Reshaping a minibinder against an SMI1/KNR4 family protein

The target is an SMI1/KNR4 family protein from Myxococcaceae, or possibly one domain of it: MQLELRSAHVHGAGNERRPLAALCEDEPHVHGELTWTIGERRVPCMGLWGPDDVCLGEWWDELTGAVAALSDRQPYTLDSCEQGDPAFLFERTDASIHLSIVAGMGGGDPHPEWQNAEFAWDDLGAALRRFKHDLRQLLALKGPPTLPEEWEKRFSERV

The starting binder is a 63-residue miniprotein with three helices: MKKKLTDEERVDAMDRLKKVIRAYMKKNGLYGEELSPDKAREILKDDPDMLAEFNELIEYRNQ

Here is the predicted structure of the unmutated complex.
Amino acid sequence: MQLELRSAHVHGAGNERRPLAALCEDEPHVHGELTWTIGERRVPCMGLWGPDDVCLGEWWDELTGAVAALSDRQPYTLDSCEQGDPAFLFERTDASIHLSIVAGMGGGDPHPEWQNAEFAWDDLGAALRRFKHDLRQLLALKGPPTLPEEWEKRFSERV
Amino acid sequence: MKKKLTDEERVDAMDRLKKVIRAYMKKNGLYGEELSPDKAREILKDDPDMLAEFNELIEYRNQ
Repeated sequence: MQLELRSAHVHGAGNERRPLAALCEDEPHVHGELTWTIGERRVPCMGLWGPDDVCLGEWWDELTGAVAALSDRQPYTLDSCEQGDPAFLFERTDASIHLSIVAGMGGGDPHPEWQNAEFAWDDLGAALRRFKHDLRQLLALKGPPTLPEEWEKRFSERV
Repeated sequence: MKKKLTDEERVDAMDRLKKVIRAYMKKNGLYGEELSPDKAREILKDDPDMLAEFNELIEYRNQ
């Protein structure tokens, strides 16, 4: 499986898209195109308004939490809680992870074609590290000289 | 009359439109299907007023 970061922008007030250089304490949210591929299939429903509208801070935090829970053999549910969006359920059996798109707390329905999609446990950690590295590089290259506190906190993590 | 929406009003309008689109998708058996601007336009094509509103909000978003 792969997590590929293709673009990012600041998600501004009123849903305006702004350059990464505009990232600041008052507008700390970064959205972008994060493509998650398992086998030859792209995982759908990651973005609020399509595949270029993924909340990258949320996916950073939630995938970090998923890896931690799955390391302890506990399931993890990634739920944006957005109106009508589904949730993502991660379950570990030995060296395998199963992904299901399930009902979300905001009323989203399960995805009938995305149940128990399997990938290797070792691949999740590697893909998350690649995503984190790529986002750090993009913000270093195109972001402001001083990052908002929430991004400084994320970037201070060891993983 | 021209719409000059505040930031809060733009967010509320997008939320309202998302509710309408998701209700349509559920009614028509499109469970879990990804919502994108193109999908939204397809669903709203028979409601010119909502389609125009959606296009204005998306155009603003991409400024």

The site on the target includes a strand region around Ala13 to Arg17, a loop stretch running from Arg42 through Trp49 to Asp53, and further loops at Gln83 to Asp85 and around Asp109. The binder meets it with its first and third helices and the loop that follows the first helix. All structures and binding outcomes here are computed, with none measured in a laboratory. Each design is made from the best one so far, called the reference, and compared with it.

Is changing the binder's glutamate 34 to methionine an improvement over the starting design? No, it's predicted to be a large step backward. Glu34 sits in the loop after the first helix, where it forms a salt bridge with the target's Arg42 and lies against Pro44 and Cys45. Methionine keeps a long, flexible side chain but has no charge to offer the arginine, and the design no longer settles into a reliable pose.

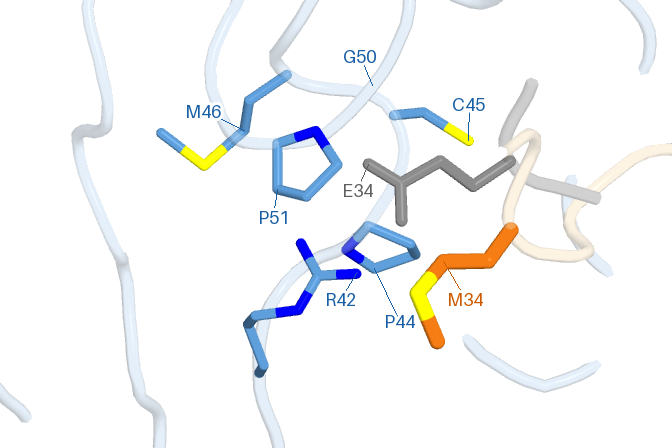
Glutamate 34 to methionine near the target's Arg42, Pro44 and Cys45, with the old side chain in gray, the new one in orange and target residues in blue. Throughout, dashed lines are the polar contacts of just the one model drawn; some don't hold up in repeat predictions, and the text doesn't count them.

What's the likely effect of glutamate 34 to leucine? Likely a heavy loss in binding. Leucine might seem a fair partner for the target's Pro44 and Cys45, but it cannot pair with Arg42 either, and no convincing complex emerges.

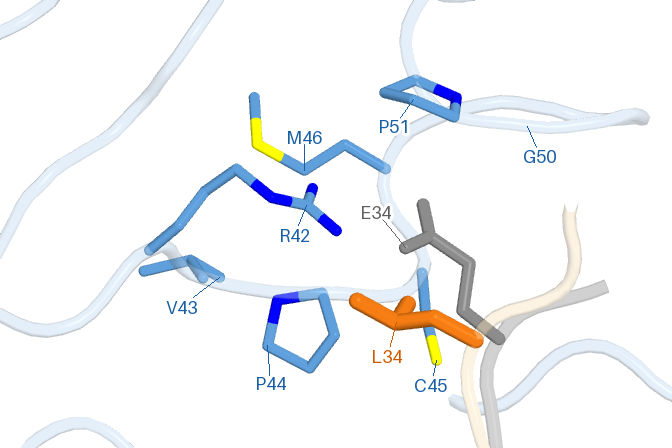
Glutamate 34 to leucine, with the target's Arg42, Pro44 and Cys45.

Would glutamate 34 to tryptophan be a step backward? Yes, predicted binding worsens sharply, and the binder's placement is again uncertain. Aromatic rings can stack against arginine, but nothing suggests that this one does. Three uncharged side chains of different shapes fare alike, which points to the missing carboxylate as the common cause. Glu34 stays.

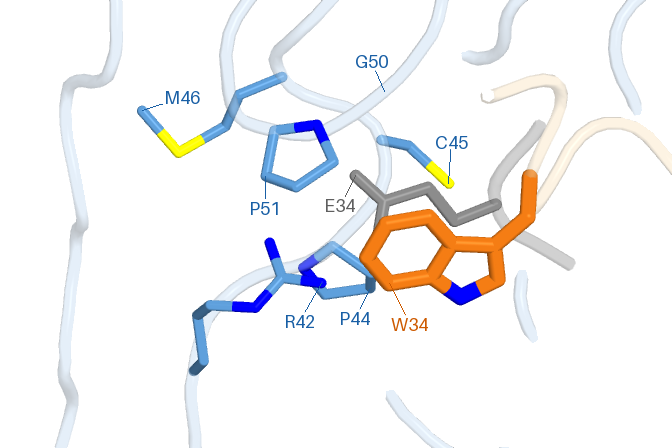
Glutamate 34 to tryptophan beside the target's Arg42, Pro44 and Cys45.

Does serine 36 to threonine improve on the reference? Yes, the prediction is an improvement. In the same binder loop, Ser36 only grazes the target's Trp49 and Gly50, whereas threonine rests against Gly50. Its extra methyl group plausibly fills space beside a residue that has no side chain. Elsewhere, the binder's Lys26 comes to lie against the target's Asp109, and its Tyr60 loses a hydrogen bond to the target's Glu16. The Thr36 design becomes the reference.

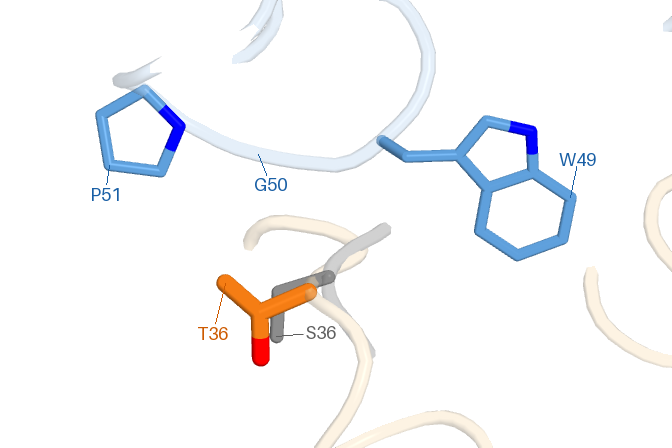
Serine 36 to threonine, with the target's Trp49, Gly50 and Pro51.

What should we expect from leucine 17 to alanine? Likely a large loss in binding. Leu17, on the binder's first helix, has no lasting contact with the target, so the contacts don't explain why the pose becomes unreliable. It may help pack the binder's own helices, in which case alanine would leave a cavity behind the binding face.

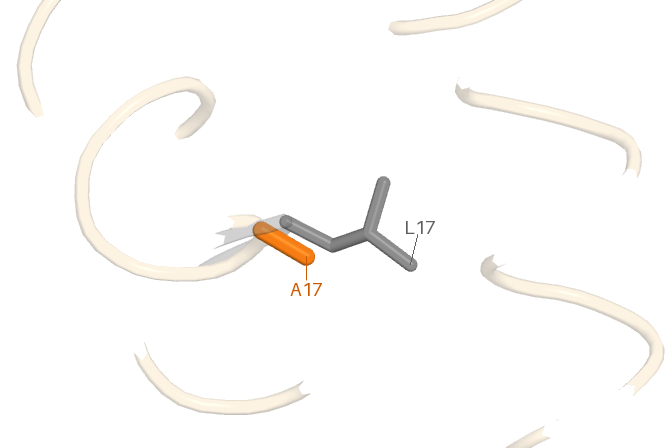
Leucine 17 to alanine, with no target residue near enough to draw.

Would aspartate 7 to tyrosine, lysine 18 to tyrosine and arginine 22 to histidine together set the binder back? Yes, modelled binding is far worse. All three lie on the first helix. In the reference, Asp7 sits against the target's Ala13 and Gly14. Lys18 lies along Trp49 and hydrogen-bonds to the Leu48 backbone, Arg22 hydrogen-bonds to the Gly84 backbone, and both pair with the target's Asp85. Rings in place of these flexible, charged side chains leave no dependable pose, though the blame can't be assigned to any one substitution.

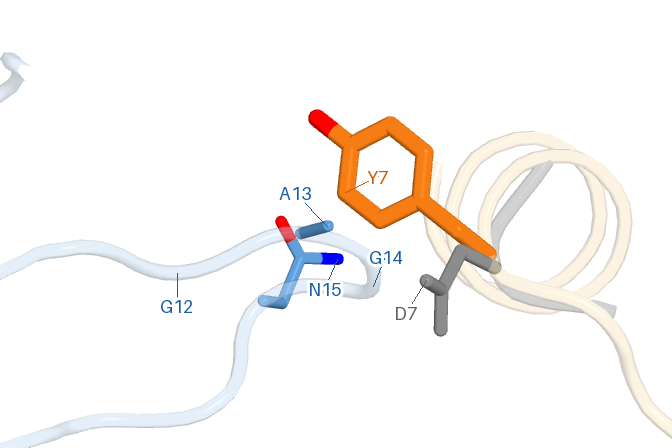
Aspartate 7 to tyrosine, with the target's Gly12, Ala13, Gly14 and Asn15.

Is the combination of aspartate 7 to asparagine, leucine 35 to valine and threonine 36 to glycine an improvement? No, it's a long step backward in the prediction. Asn7 keeps contact with the target's Gly14 but not Ala13. Leu35 lies against the target's Trp49 and makes a backbone hydrogen bond with Gly50, while Val35 holds neither, and Gly36 gives up threonine's contact with Gly50. The binder's Lys26 also leaves Asp109. A shorter side chain next to a flexible glycine may loosen the loop, but the individual effects can't be separated.

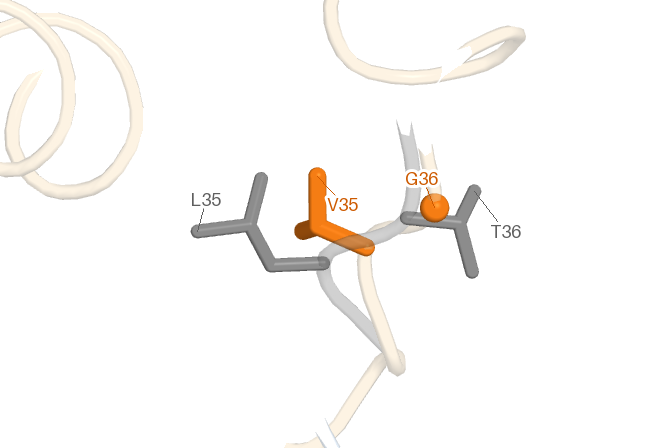
Leucine 35 to valine and threonine 36 to glycine, with no target residue close enough to appear.

What's the likely effect of lysine 2 to serine? Likely no real change in binding. This position is in the binder's N-terminal tail, where neither side chain engages the target consistently. The reference keeps its lysine.

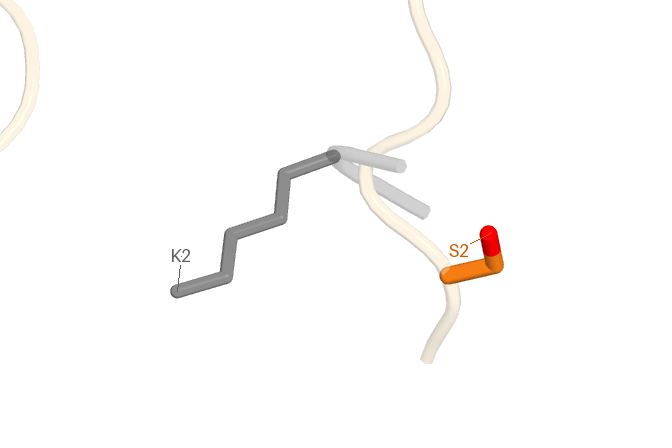
Lysine 2 to serine, with no target residue within drawing range.

Would leucine 17 to valine, lysine 18 to phenylalanine and alanine 40 to methionine be a step backward? Yes, expected binding falls steeply, and no trustworthy pose remains. Valine shrinks a possible core residue. Phenylalanine cannot reproduce Lys18's bonds to the target's Leu48 backbone and Asp85. Methionine adds bulk on the second helix, where Ala40 just brushes the target's Trp49. Any of these could be responsible.

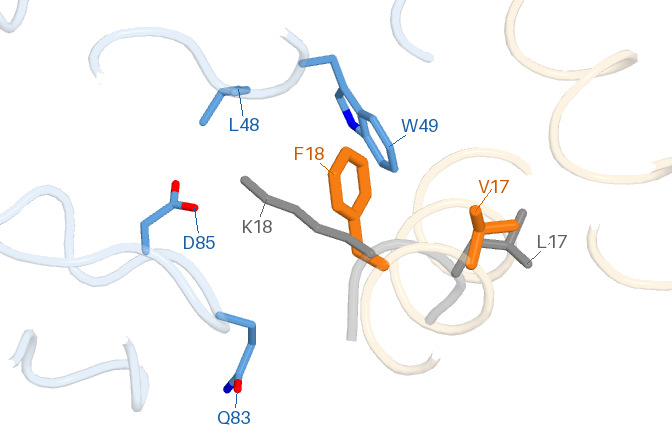
Lysine 18 to phenylalanine and leucine 17 to valine, with the target's Leu48, Trp49, Gln83 and Asp85.

Is leucine 35 to proline better than the reference? Yes, it's a predicted improvement. Proline still lies against the target's Trp49, although the backbone hydrogen bond to Gly50 disappears, as does the contact between the binder's Ile21 and Trp49. Lost contacts hardly explain a gain. One possibility is that proline's ring stiffens the loop in a shape that suits the site. Pro35 joins Thr36 in the new reference.

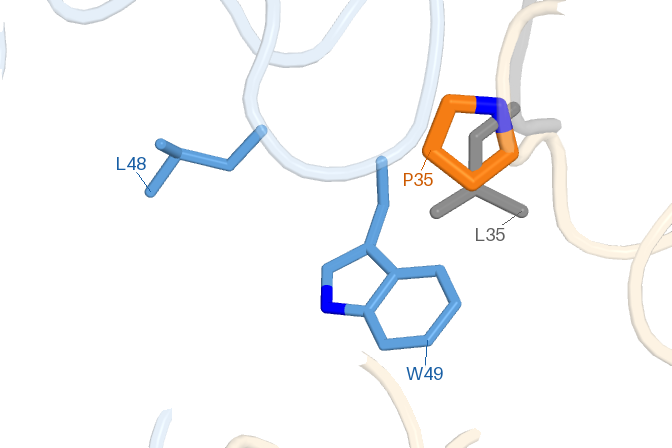
Leucine 35 to proline, with the target's Leu48 and Trp49.

What's the likely effect of alanine 40 to glycine, methionine 50 to lysine and asparagine 62 to aspartate? Likely no real change. Near the end of the third helix, Asp62 turns a glancing contact with the target's Arg17 into a salt bridge. Gly40 loses alanine's faint touch on Trp49, while the binder's Ile21 returns to that ring. Position 50 stays off the interface. An attractive new charge pair evidently doesn't guarantee a better design, and the reference is unchanged.

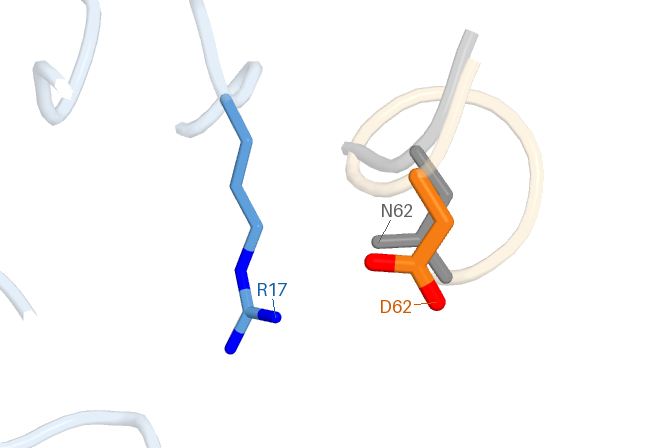
Asparagine 62 to aspartate, with the target's Arg17.

Would alanine 40 to methionine, on its own, hurt the binder? Yes, predicted binding worsens greatly, with no well-defined complex. Alanine is already at the edge of the target's Trp49, so a long side chain probably crowds either that ring or the binder's own packing around it. Glycine's tolerance in the previous design fits the same picture of a tight space.

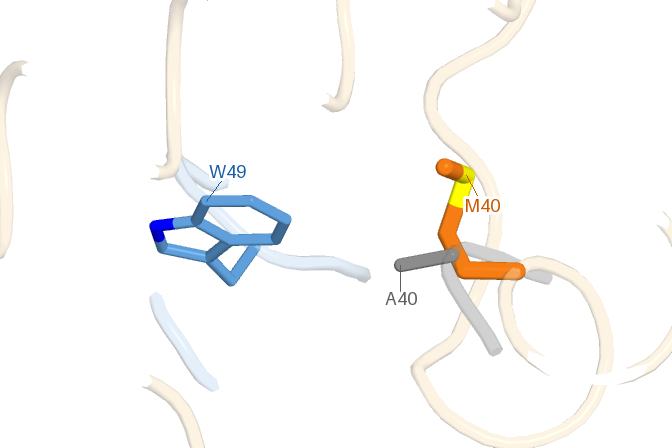
Alanine 40 to methionine, with the target's Trp49.

Is phenylalanine 54 to tyrosine an improvement? No, it's modelled as a major step backward. Phe54 extends from the third helix to meet the target's Trp49. Tyrosine adds only a hydroxyl, yet the binder loses its clear placement. A snug, nonpolar spot with neither room nor a hydrogen-bond partner for that group would account for it.

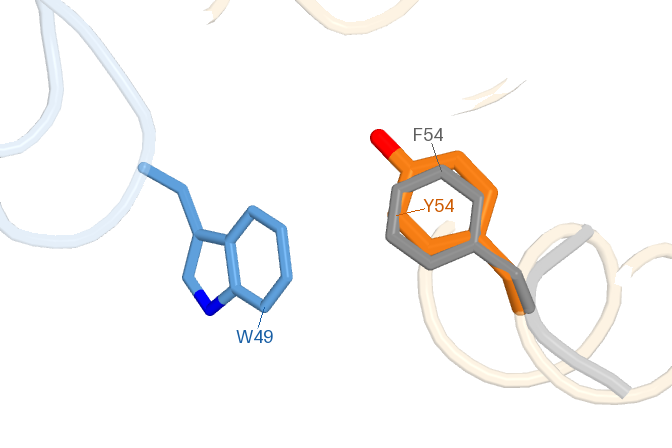
Phenylalanine 54 to tyrosine, with the target's Trp49.

What should come of arginine 22 to leucine, alanine 40 to glycine and asparagine 62 to aspartate? Likely a gain in binding. Leu22 gives up arginine's bonds to the target's Gly84 and Asp85 and nestles against Gln83 and Gly84. Asp62 again pairs with the target's Arg17, and Gly40 makes no steady contact.

The surroundings shift too. The binder's Asp15 gains a backbone hydrogen bond to the target's Gln83, and its Ile21 and Pro37 meet Trp49 as Pro35 eases away. Its Lys18 and Lys26 lose their contacts with Asp85 and Asp109, respectively. Since Gly40 and Asp62 made no net difference alongside Lys50, leucine is a tempting explanation, but it is never tested alone. All three substitutions enter the reference.

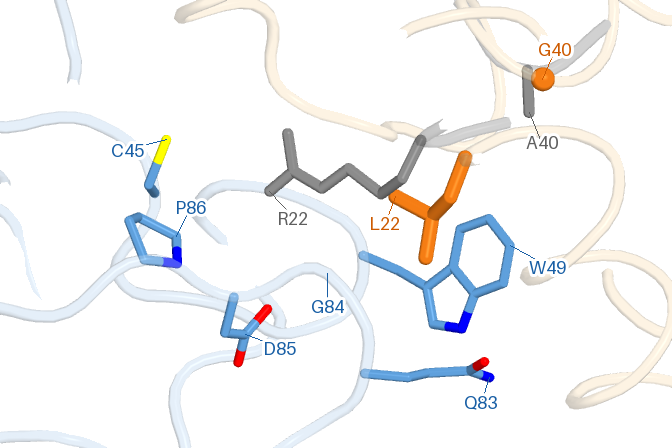
Arginine 22 to leucine and alanine 40 to glycine, with target residues including Trp49, Gln83, Gly84 and Asp85.

Would aspartate 62 to glutamate be a step backward? Yes, computed binding worsens. Glutamate keeps the salt bridge with the target's Arg17 and also lies against that residue. The binder's Lys18 regains Asp85, but its Pro37 slips off Trp49. The contacts give no clear reason for the decline, though the longer side chain may shift how the binder sits. Asp62 stays.

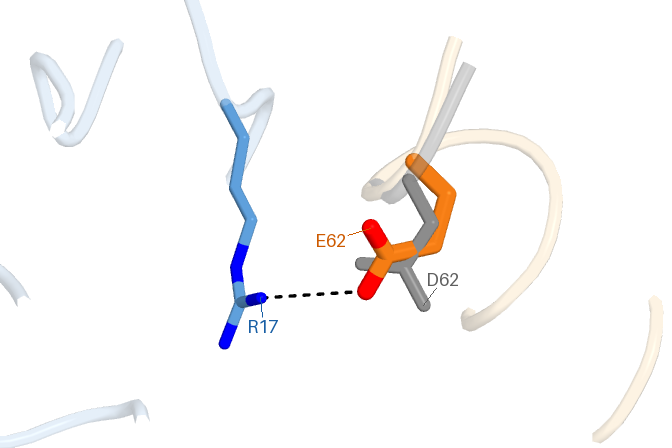
Aspartate 62 to glutamate, with the target's Arg17.

Does proline 35 to tyrosine improve on the reference? No, it's a predicted step backward. Pro35 now only skims the target's Leu48, Trp49 and Gly50. Tyrosine restores the backbone hydrogen bond with Gly50 and reaches the Gly84 backbone with another, while the binder's Lys18 bonds to the Gln83 backbone. That the design still loses ground supports the idea that proline's value lies in shaping the loop.

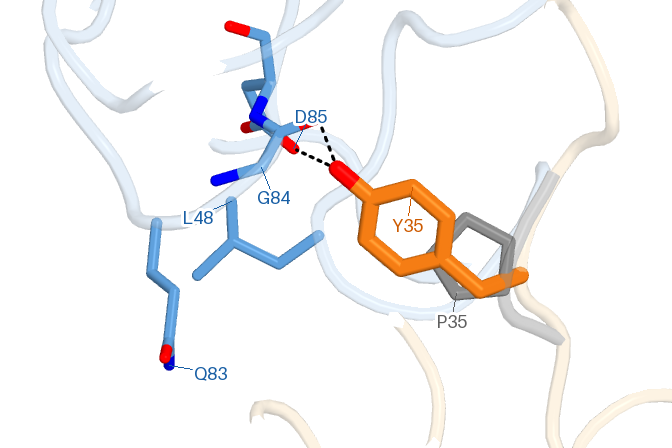
Proline 35 to tyrosine, with the target's Leu48, Gln83, Gly84 and Asp85.

What's the likely effect of aspartate 7 to methionine, methionine 14 to phenylalanine and arginine 61 to tyrosine? Likely a severe loss in binding, with no reliable pose. In the reference, the binder's Asp7 rests on the target's Ala13 and Gly14, and its Met14 on Trp49. Its Arg61 lies along the target's Arg17 and shares a backbone hydrogen bond with it. Tyrosine would remove the nearby like charges, but any benefit is hidden. A rigid ring at 14 might crowd Trp49, though no substitution is isolated here.

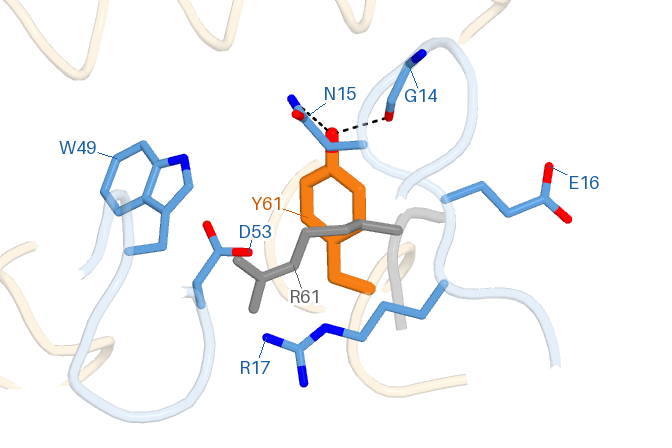
Arginine 61 to tyrosine, with target residues including Glu16, Arg17, Trp49 and Asp53.

The best design overall carries Leu22, Pro35, Thr36, Gly40 and Asp62. It is predicted to bind far better than the starting design, and its interface is modelled with confidence.

Its sequence is: MKKKLTDEERVDAMDRLKKVILAYMKKNGLYGEEPTPDKGREILKDDPDMLAEFNELIEYRDQ

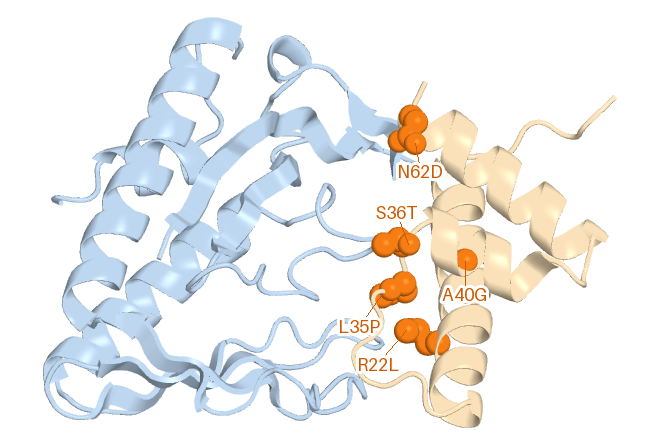
The final complex, with the target in pale blue, the binder in pale orange and side chains that differ from the start as orange spheres.

The predictions favor a binder that closely surrounds the target's Trp49, using Met14, Ile21, Pro37, Phe54 and the long chain of Lys18, which also hydrogen-bonds to the Leu48 backbone. They favor glutamate at binder position 34 for the target's Arg42, followed by proline and threonine at 35 and 36. Leucine at 22 suits the target's Gln83 and Gly84 in the best combination, and aspartate is preferred to glutamate at 62, opposite Arg17. At the margins, the binder's Asp7, Arg10 and Val11 cover the target's Gly14, Arg61 lies along Arg17, and Lys26 pairs with Asp109 in the final model.

The predictions argue against hydrophobic replacements at 34, bulk at 40, a hydroxyl on Phe54 and shrinking Leu17. Aromatic residues at 18 and replacements of Asp7 also appear only in poorer designs, though always alongside other substitutions. Against this target, a close fit around Trp49 and the charge pair with Arg42 seem to matter more than adding hydrogen bonds.